Designing a minibinder for the small subunit of 3-isopropylmalate dehydratase

The site on the small subunit of Pyrobaculum calidifontis 3-isopropylmalate dehydratase poses a problem of mixed chemistry. It is largely helical, with leucines and a tyrosine lying among arginines, lysines and glutamates, so a partner that covers the nonpolar surface must also accommodate the neighbouring charges. The binder here is a helical miniprotein of 67 residues. All structures and binding outcomes below come from prediction rather than experiment.

Target sequence: MLIRGRAIVYGDKIDTDVIIPAKYLVYTDPAILGQHAMEPIDPEFPKKAKGAILVAGRAFGMGSSREQAAIALKGAGVLAVVAESFARIFYRNAINVGLPVLQAPGVRAKVREGDELEVDLTGGVVRNLTTGEAIQGKPLAGLPLEILKAGGLLQYLKNRA

Starting binder: DKNMRELIRLVNQLLELADIREELGRIDPEVERKISETRDKVFATARKVMPEEGFQKFKKLVDEYLA

Backbone model:
């Protein structure tokens, strides 16, 4: 499963209050949540997120367990999140809402804002098409991959019903 | 669709337990017991919403994931 897009780059320890501030949790519409994604650190995020691959450092999605963080990123049009590491609950929430995620240690050293990336979820490879470099991450396989391919856990289970 | 909502809840619980098991990196009897118990509930609930063919495919994928 190949995903291609331009990189938008952030640092370490991006918590769920940064991804989607608590004041927006009254909304359920992904489009509305997406308009406010990353707002505390990047007011321009909604303008550049559509069709982008979000690249981050360690512990992306730390903090409270809020599914709206993954929904907001997907609603903004983020195609995938590639991070050095993820908070476990955010990683699970992303797969459950159909937002592709890939853990790729070393990715922050090899990707700059605007680089063109190709992410191979099943091979676990991030290819930087701008520089020619590649980063080996953790492949997605099995049940998590099938959930993601279906577009989320609800859709996966409905397809079996 | 109470059965579908319950199945979603149970599958999420199972996936979370599997993540905990992987993070521990060793066999913990209480975690293994909870995985087994939750898996059984997942399959019991899945049978209520899935035809037999779909259930068998689902069960195989879950069993493989938990192996």
């Amino acid at each position: 499963m190949l995903i291609r897009g331009r990189a938008i780059v952030y640092g370490d320890k991006i918590d769920t209050d940064v991804i989607i501030p608590a004041k927006y949790l009254v909304y359920t519409d992904p489009a509305i949540l997406g308009q406010h994604a990353m707002e505390p650190i990047d007011p321009e995020f909604p303008k550049k997120a559509k069709g982008a691959i979000l690249v981050a450092g360690r512990a992306f999605g730390m903090g409270s367990s809020r599914e709206q963080a993954a929904i907001a990123l997907k609603g903004a049009g983020v195609l995938a999140v590639v991070a050095e590491s993820f908070a476990r609950i955010f990683y699970r929430n992303a797969i459950n809402v159909g937002l592709p995620v890939l853990q790729a240690p070393g990715v922050r050293a090899k990707v700059r804002e605007g680089d063109e990336l190709e992410v191979d979820l099943t091979g676990g490879v991030v290819r930087n098409l701008t520089t020619g470099e590649a980063i080996q991450g953790k492949p997605l396989a099995g049940l998590p991959l099938e959930i993601l391919k279906a577009g989320g856990l609800l859709q996966y289970l409905k397809n079996r019903a | 669709d109470k059965n579908m909502r319950e199945l979603i809840r149970l599958v999420n619980q199972l996936l979370e337990l599997a993540d905990i098991r992987e993070e521990l990196g060793r066999i913990d009897p209480e975690v293994e017991r909870k995985i087994s118990e939750t898996r059984d509930k997942v399959f019991a609930t899945a049978r209520k919403v899935m035809p037999e063919e779909g259930f068998q495919k689902f069960k195989k994928l879950v069993d493989e994931y938990l192996a």

The binder meets the target with helix 1, helix 3 and the loop before helix 3. Each step mutates the incumbent, the best binder so far, and its mutations carry forward only if the variant displaces it.

1. The first mutation puts histidine in place of Met50, a loop residue that rests against target Arg160. There is reason to expect that this weakens binding, and Met50 stays. The histidine keeps the arginine contact and adds a hydrogen bond to the backbone of target Leu157. That bond may not repay the cost of taking a polar ring out of water.

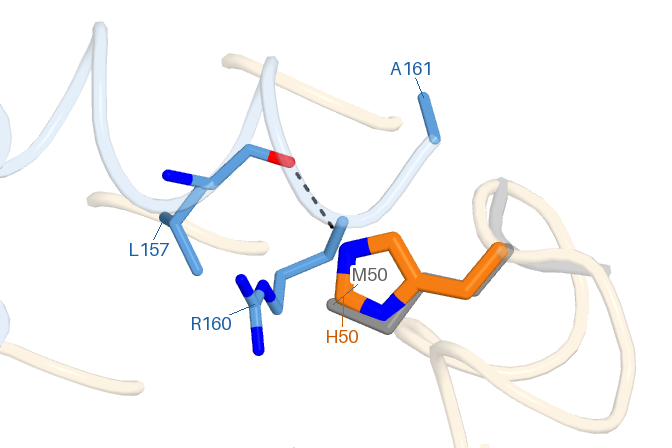
Histidine in place of Met50 near target Leu157, Arg160 and Ala161, with the old side chain gray, the new one orange and target residues blue. The close-ups each come from a single predicted structure, whose polar contacts are dashed; some don't hold up in repeat predictions, and the text doesn't count them.

2. On helix 1, tyrosine goes in place of Glu23, which forms a salt bridge with target Arg88. Following this mutation, the complex is predicted to be about equally stable, so the incumbent stands. The tyrosine finds no lasting partner, which suggests that the lost bridge is worth little, as is common for exposed ion pairs.

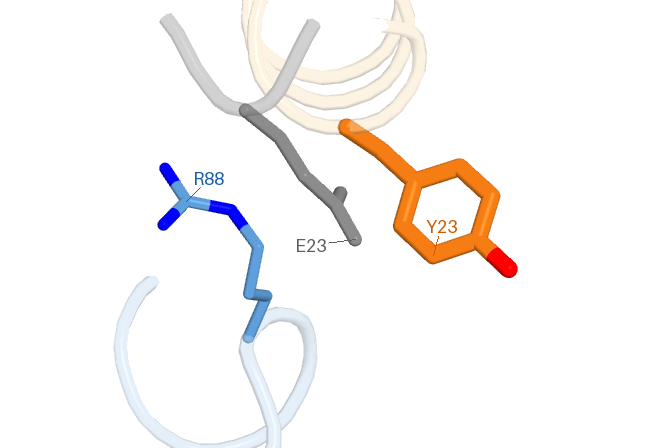
Tyrosine in place of Glu23, with target Arg88.

3. Next comes valine in place of Ile8, which lies on helix 1 against target Leu154 and Leu157. Against the target, this variant is predicted to perform better than the incumbent, and Val8 carries forward. Valine touches the same leucines with one carbon fewer. It may fit more comfortably, but the contacts alone do not explain the gain.

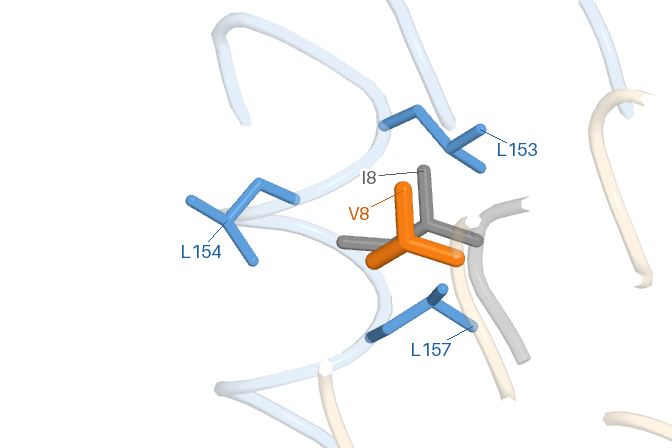
Valine in place of Ile8, with target Leu153, Leu154 and Leu157.

4. Helix 3 takes glutamate in place of Leu61, which in the incumbent touches target Gly142 and Glu146, and phenylalanine in place of Tyr65, which covers target Leu143 and Pro144. With these mutations, affinity is expected to increase, and both are kept. Phe65 preserves the ring's contacts. Glu61, though close to the like charge of target Glu146, hydrogen-bonds to target Tyr156 and pairs with target Arg160, which now also lies by binder Lys57 and Phe58. Either the polar bonds or the more hydrophobic ring could be responsible.

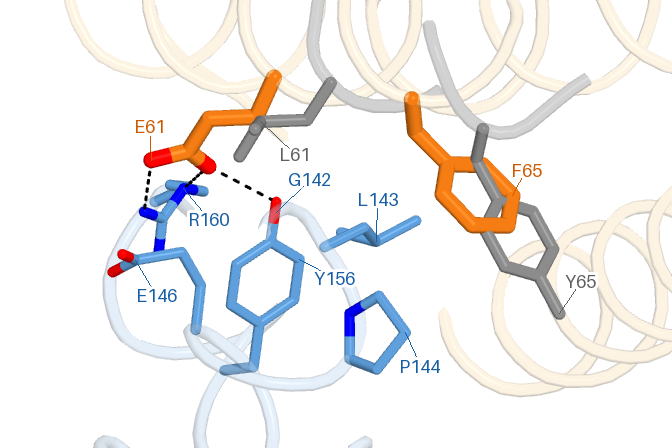
Glutamate in place of Leu61 and phenylalanine in place of Tyr65, with target Gly142, Leu143, Pro144, Glu146, Tyr156 and Arg160.

5. This step puts aspartate in place of Phe58, which lies across target Tyr156, Leu157 and Arg160, and isoleucine in place of Phe65, over target Leu143 and Pro144. The prediction marks the variant as strongly affinity-lowering, and it is dropped. No reliable bound arrangement emerges. A carboxylate facing nonpolar surface could be costly, but two rings leave helix 3 together, so the cause is unresolved.

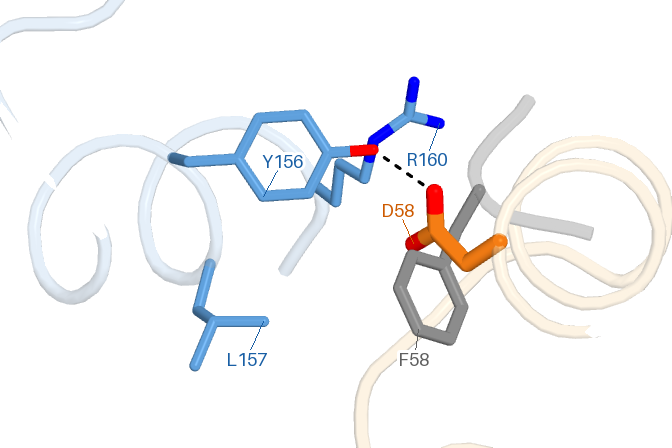
Aspartate in place of Phe58, with target Tyr156, Leu157 and Arg160.

6. Phenylalanine goes in place of Leu7, a helix 1 residue touching target Leu157. The variant is predicted to engage the target far less strongly than the incumbent, so Leu7 stays. The binder can no longer be placed with confidence. The rigid ring is probably too bulky for the space that leucine fills.

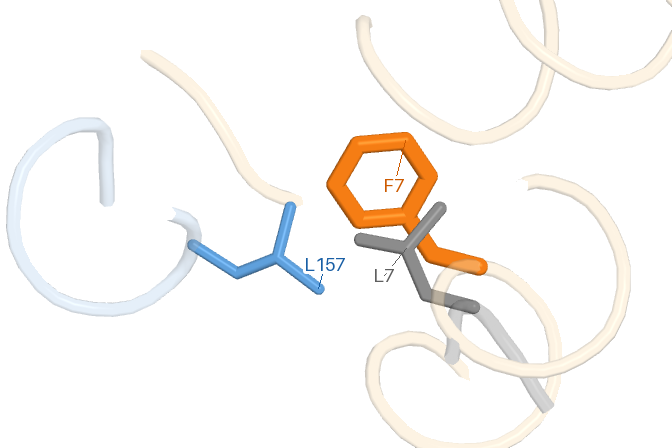
Phenylalanine in place of Leu7, with target Leu157.

7. Helix 3 receives leucine in place of Lys57, which sits against the like-charged target Arg160, and asparagine in place of Phe58, the ring on target Tyr156, Leu157 and Arg160. There is reason to expect much weaker binding, and neither mutation is kept. The bound geometry is too uncertain to read. Any relief of charge repulsion seems outweighed, perhaps by lost aromatic packing, though either mutation could contribute.

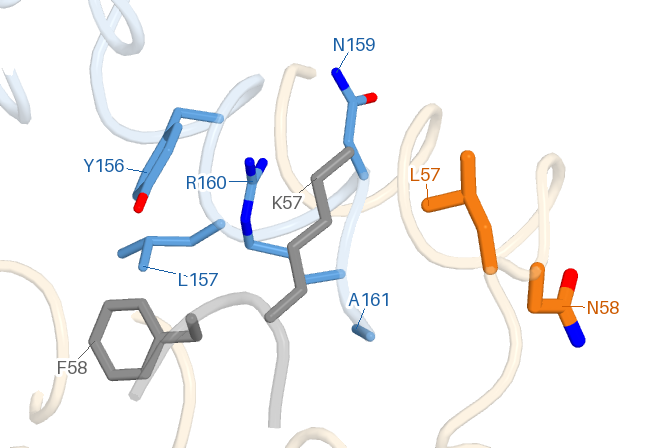
Leucine in place of Lys57 and asparagine in place of Phe58, laid onto the earlier design's pose, with target Tyr156, Leu157, Asn159, Arg160 and Ala161.

8. Valine goes in place of Leu15, which leans on target Arg92 from helix 1, and aspartate in place of Gly54, which grazes target Arg160 from helix 3. Following these mutations, the modelled complex is less stable, and the incumbent remains. Val15 still reaches Arg92, while Asp54 meets Arg160 without forming a salt bridge. Both new residues are modest helix formers, but the contacts reveal no clear cause.

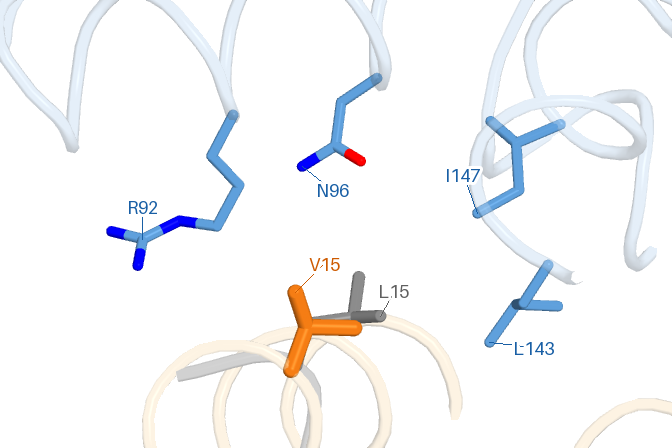
Valine in place of Leu15, with target Arg92, Asn96, Leu143 and Ile147.

9. Isoleucine goes in place of both Leu7, beside target Leu157, and Glu61, the partner of target Tyr156 and Arg160. Against the target, this variant is predicted to perform far worse than the incumbent and is set aside. Ile7 keeps its contact, while Ile61 trades the polar bonds for packing against target Leu143 and Glu146. Elsewhere, binder Leu15 reaches target Pro144, binder Glu16 pairs with target Arg88, and binder Met4 leaves target Lys158. The binder seems to sit differently, and either branched side chain could be the reason.

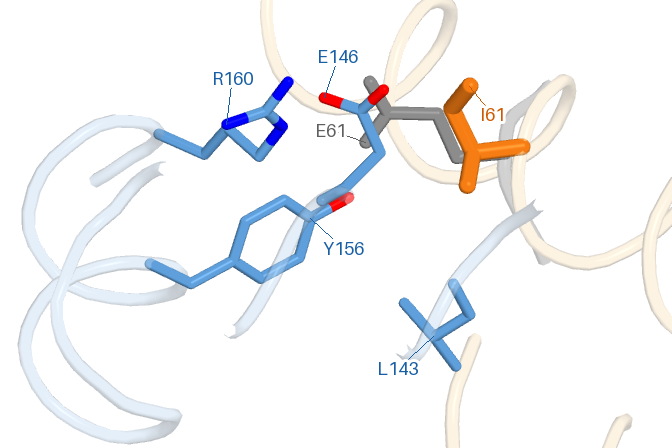
Isoleucine in place of Glu61, with target Leu143, Glu146, Tyr156 and Arg160.

10. This step combines isoleucine in place of Val11, on helix 1 against target Leu153, with aspartate in place of Gly54, at the edge of target Arg160. With this pair, affinity is expected to fall sharply, and neither carries forward. Ile11 additionally reaches target Leu157 and Asp54 rests on Arg160, but binder Phe58 loses Leu157 and binder Met4 loses target Lys158. Crowding by isoleucine is plausible, although Asp54, shared with step 8, is also suspect.

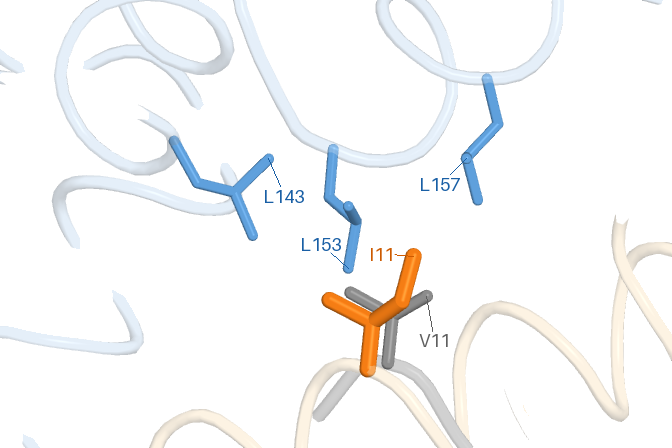
Isoleucine in place of Val11, with target Leu143, Leu153 and Leu157.

11. Methionine goes in place of Leu7, the neighbour of target Leu157. The prediction classes this mutation as affinity-preserving, and leucine is retained. Methionine makes the same contact. Its flexible chain can presumably adapt to a space that does not suit phenylalanine.

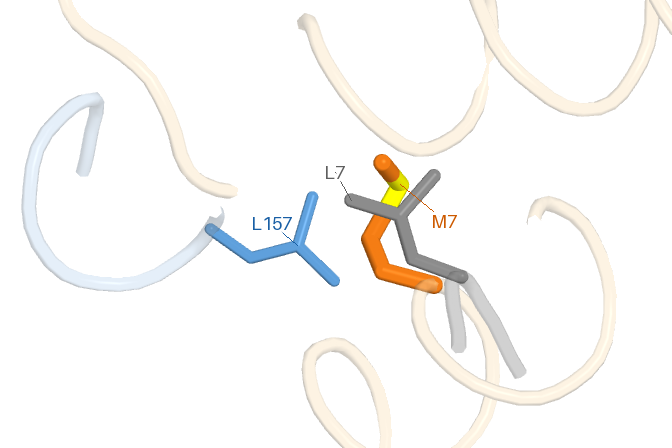
Methionine in place of Leu7, with target Leu157.

12. Serine goes in place of Glu61, which bonds to target Tyr156 and Arg160 while lying near target Glu146. The variant is predicted to engage the target about as strongly as the incumbent, which stays. Serine hydrogen-bonds to Glu146, binder Val11 gains target Leu157, and binder Lys57 is no longer close to Arg160. These contacts and the reduced repulsion may offset the lost bonds.

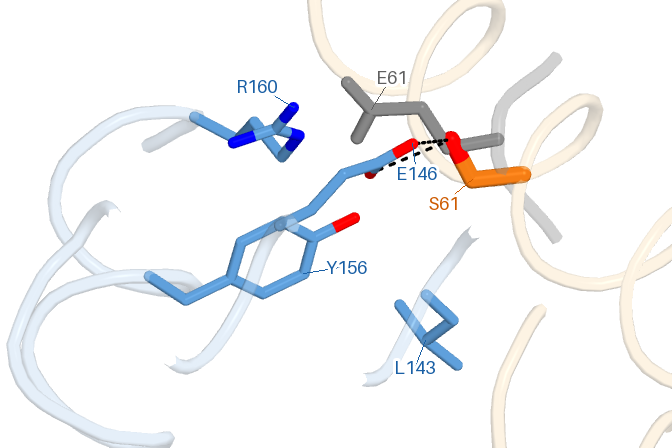
Serine in place of Glu61, with target Leu143, Glu146, Tyr156 and Arg160.

13. The same position takes tyrosine in place of Glu61, again replacing the partner of target Tyr156 and Arg160. There is reason to expect that this makes binding far weaker, so Glu61 remains. The tyrosine merely lies against target Glu146, and binder Asp19 loses its salt bridge to target Arg92. Since serine is tolerated, the likely trouble is added bulk without a compensating bond.

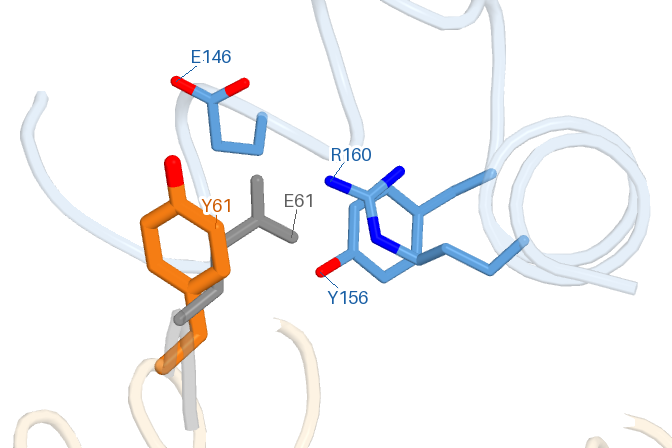
Tyrosine in place of Glu61, with target Glu146, Tyr156 and Arg160.

14. Tryptophan goes in place of Lys57, whose positively charged side chain runs beside target Arg160. Following this mutation, the computed complex is about as stable as before, and the incumbent holds. The indole only brushes the arginine. Lost packing and relieved repulsion may cancel, or the position may simply matter little.

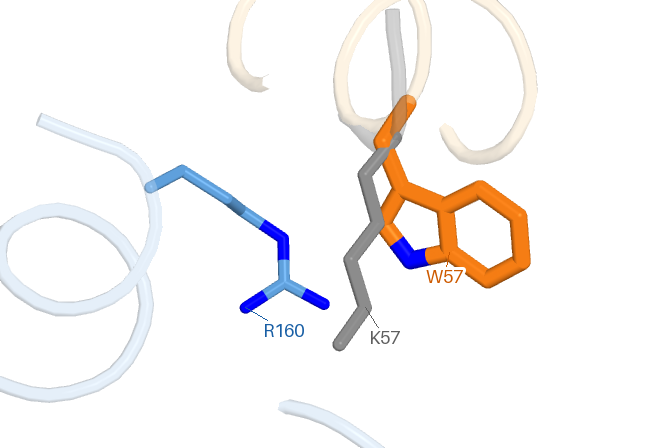
Tryptophan in place of Lys57, with target Arg160.

15. In the loop, histidine goes in place of Pro51, which touches target Ala161. Against the target, the variant is predicted to perform on par with the incumbent and is not adopted. Histidine keeps the contact, suggesting that this spot at the end of the target chain is undemanding.

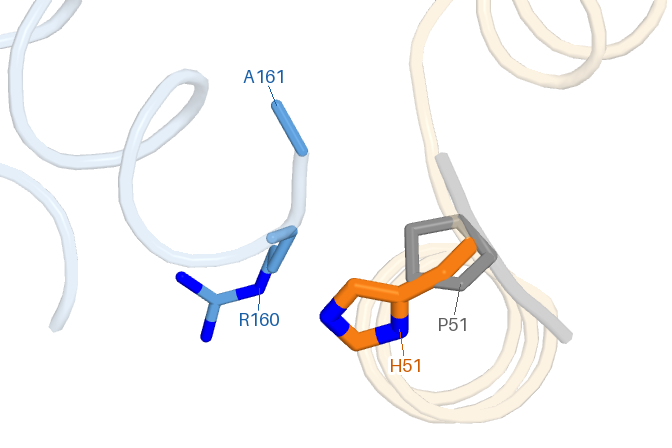
Histidine in place of Pro51, with target Arg160 and Ala161.

16. On helix 1, lysine goes in place of Asn12, which hydrogen-bonds to target Asn96. With this mutation, affinity is expected to rise substantially, and the variant becomes the incumbent. Lys12 forms a salt bridge with target Glu67 and lies against target Leu153, while binder Val8 regains target Leu154 and binder Val11 adds target Leu157. Lysine probably suits this spot because its hydrocarbon stem covers a leucine while its charged tip reaches an acid.

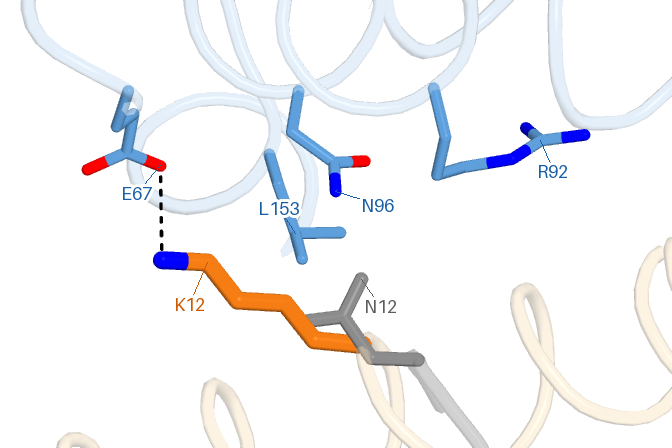
Lysine in place of Asn12, with target Glu67, Arg92, Asn96 and Leu153.

17. Glutamine goes in place of Phe58, the ring spanning target Tyr156, Leu157 and Arg160. The variant is computed to be affinity-preserving, and Phe58 stays. Glutamine only skims Tyr156 and Arg160, and binder Met50 picks up target Leu157 as binder Val8 loses it. The ring is thus dispensable here, perhaps because Met50 compensates or Lys12 now steadies the complex. That cautions against blaming steps 5 and 7 on its loss alone.

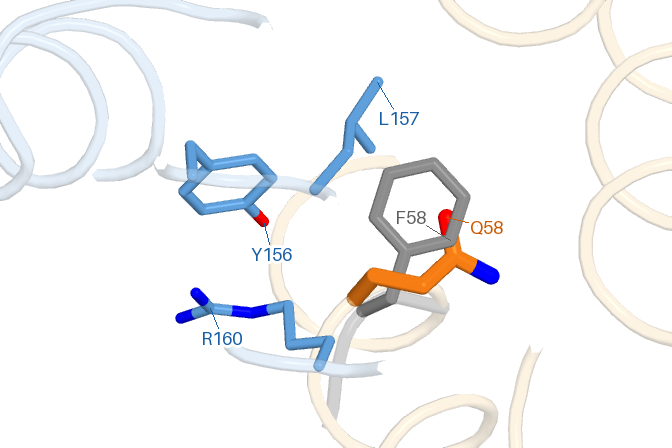
Glutamine in place of Phe58, with target Tyr156, Leu157 and Arg160.

18. Helix 1 takes histidine in place of Leu7, against target Leu157, and tryptophan in place of Asp19, which touches target Arg88 and pairs with target Arg92. The variant is predicted to engage the target much less strongly than the incumbent and is discarded. His7 keeps its contact, and Trp19 lies on target Arg92 and Ile95. Binder Glu16 takes over the salt bridge and binder Leu15 reaches target Leu143, but binder Met4 and Val8 both leave target Leu154, and Met4 also loses target Lys158. Either a polar ring among leucines or the bulky indole could be unseating the helix.

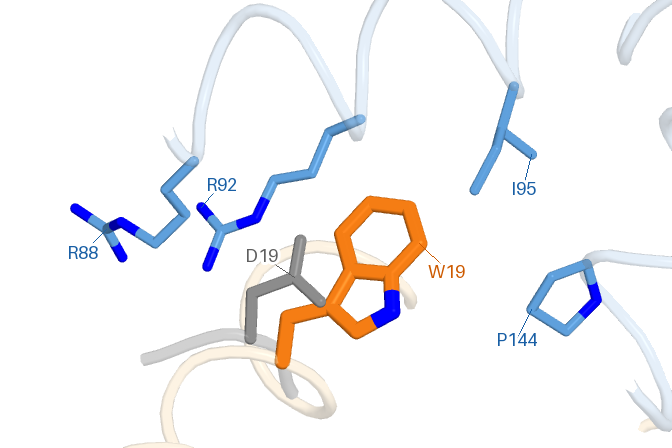
Tryptophan in place of Asp19, with target Arg88, Arg92, Ile95 and Pro144.

The best design is the incumbent from step 16, predicted to bind far better than the start through a confidently modelled interface. It carries valine in place of Ile8, lysine in place of Asn12, glutamate in place of Leu61 and phenylalanine in place of Tyr65.

Final binder: DKNMRELVRLVKQLLELADIREELGRIDPEVERKISETRDKVFATARKVMPEEGFQKFKKEVDEFLA

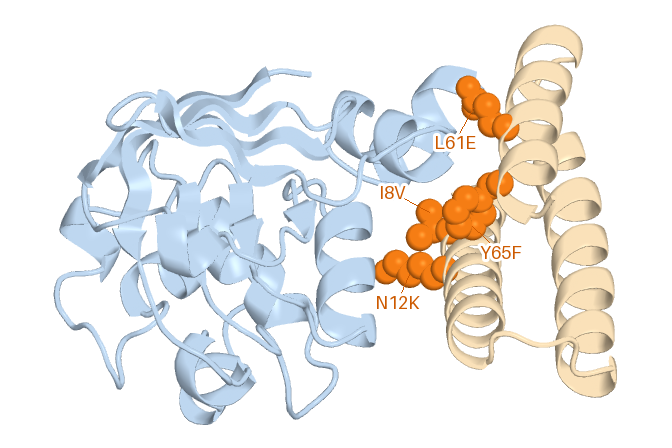
The whole final complex, with the target pale blue, the binder pale orange and the side chains that differ from the start as orange spheres.

The predictions favor a binder that covers target Leu153, Leu154 and Leu157 with nonaromatic hydrophobic side chains from helix 1: Met4, leucine or methionine at position 7, and valines at 8 and 11. Beside these they favor Lys12, the clearest single gain, which joins that packing to a salt bridge with target Glu67. Farther along, binder Leu15 and Asp19 meet target Arg92, and binder Glu22 pairs with target Lys138.

On helix 3, the favored design lays Phe65 over target Leu143 and Pro144 and has glutamate or serine at position 61 to bond with the polar residues nearby. Binder position 58 accepts phenylalanine or, at least alongside Lys12, glutamine, while positions 23, 51 and 57 appear permissive. The predictions disfavor phenylalanine at 7, tyrosine at 61 and histidine at 50. Aspartate at 54 and aspartate or asparagine at 58 also look best avoided, though that evidence comes only from paired mutations.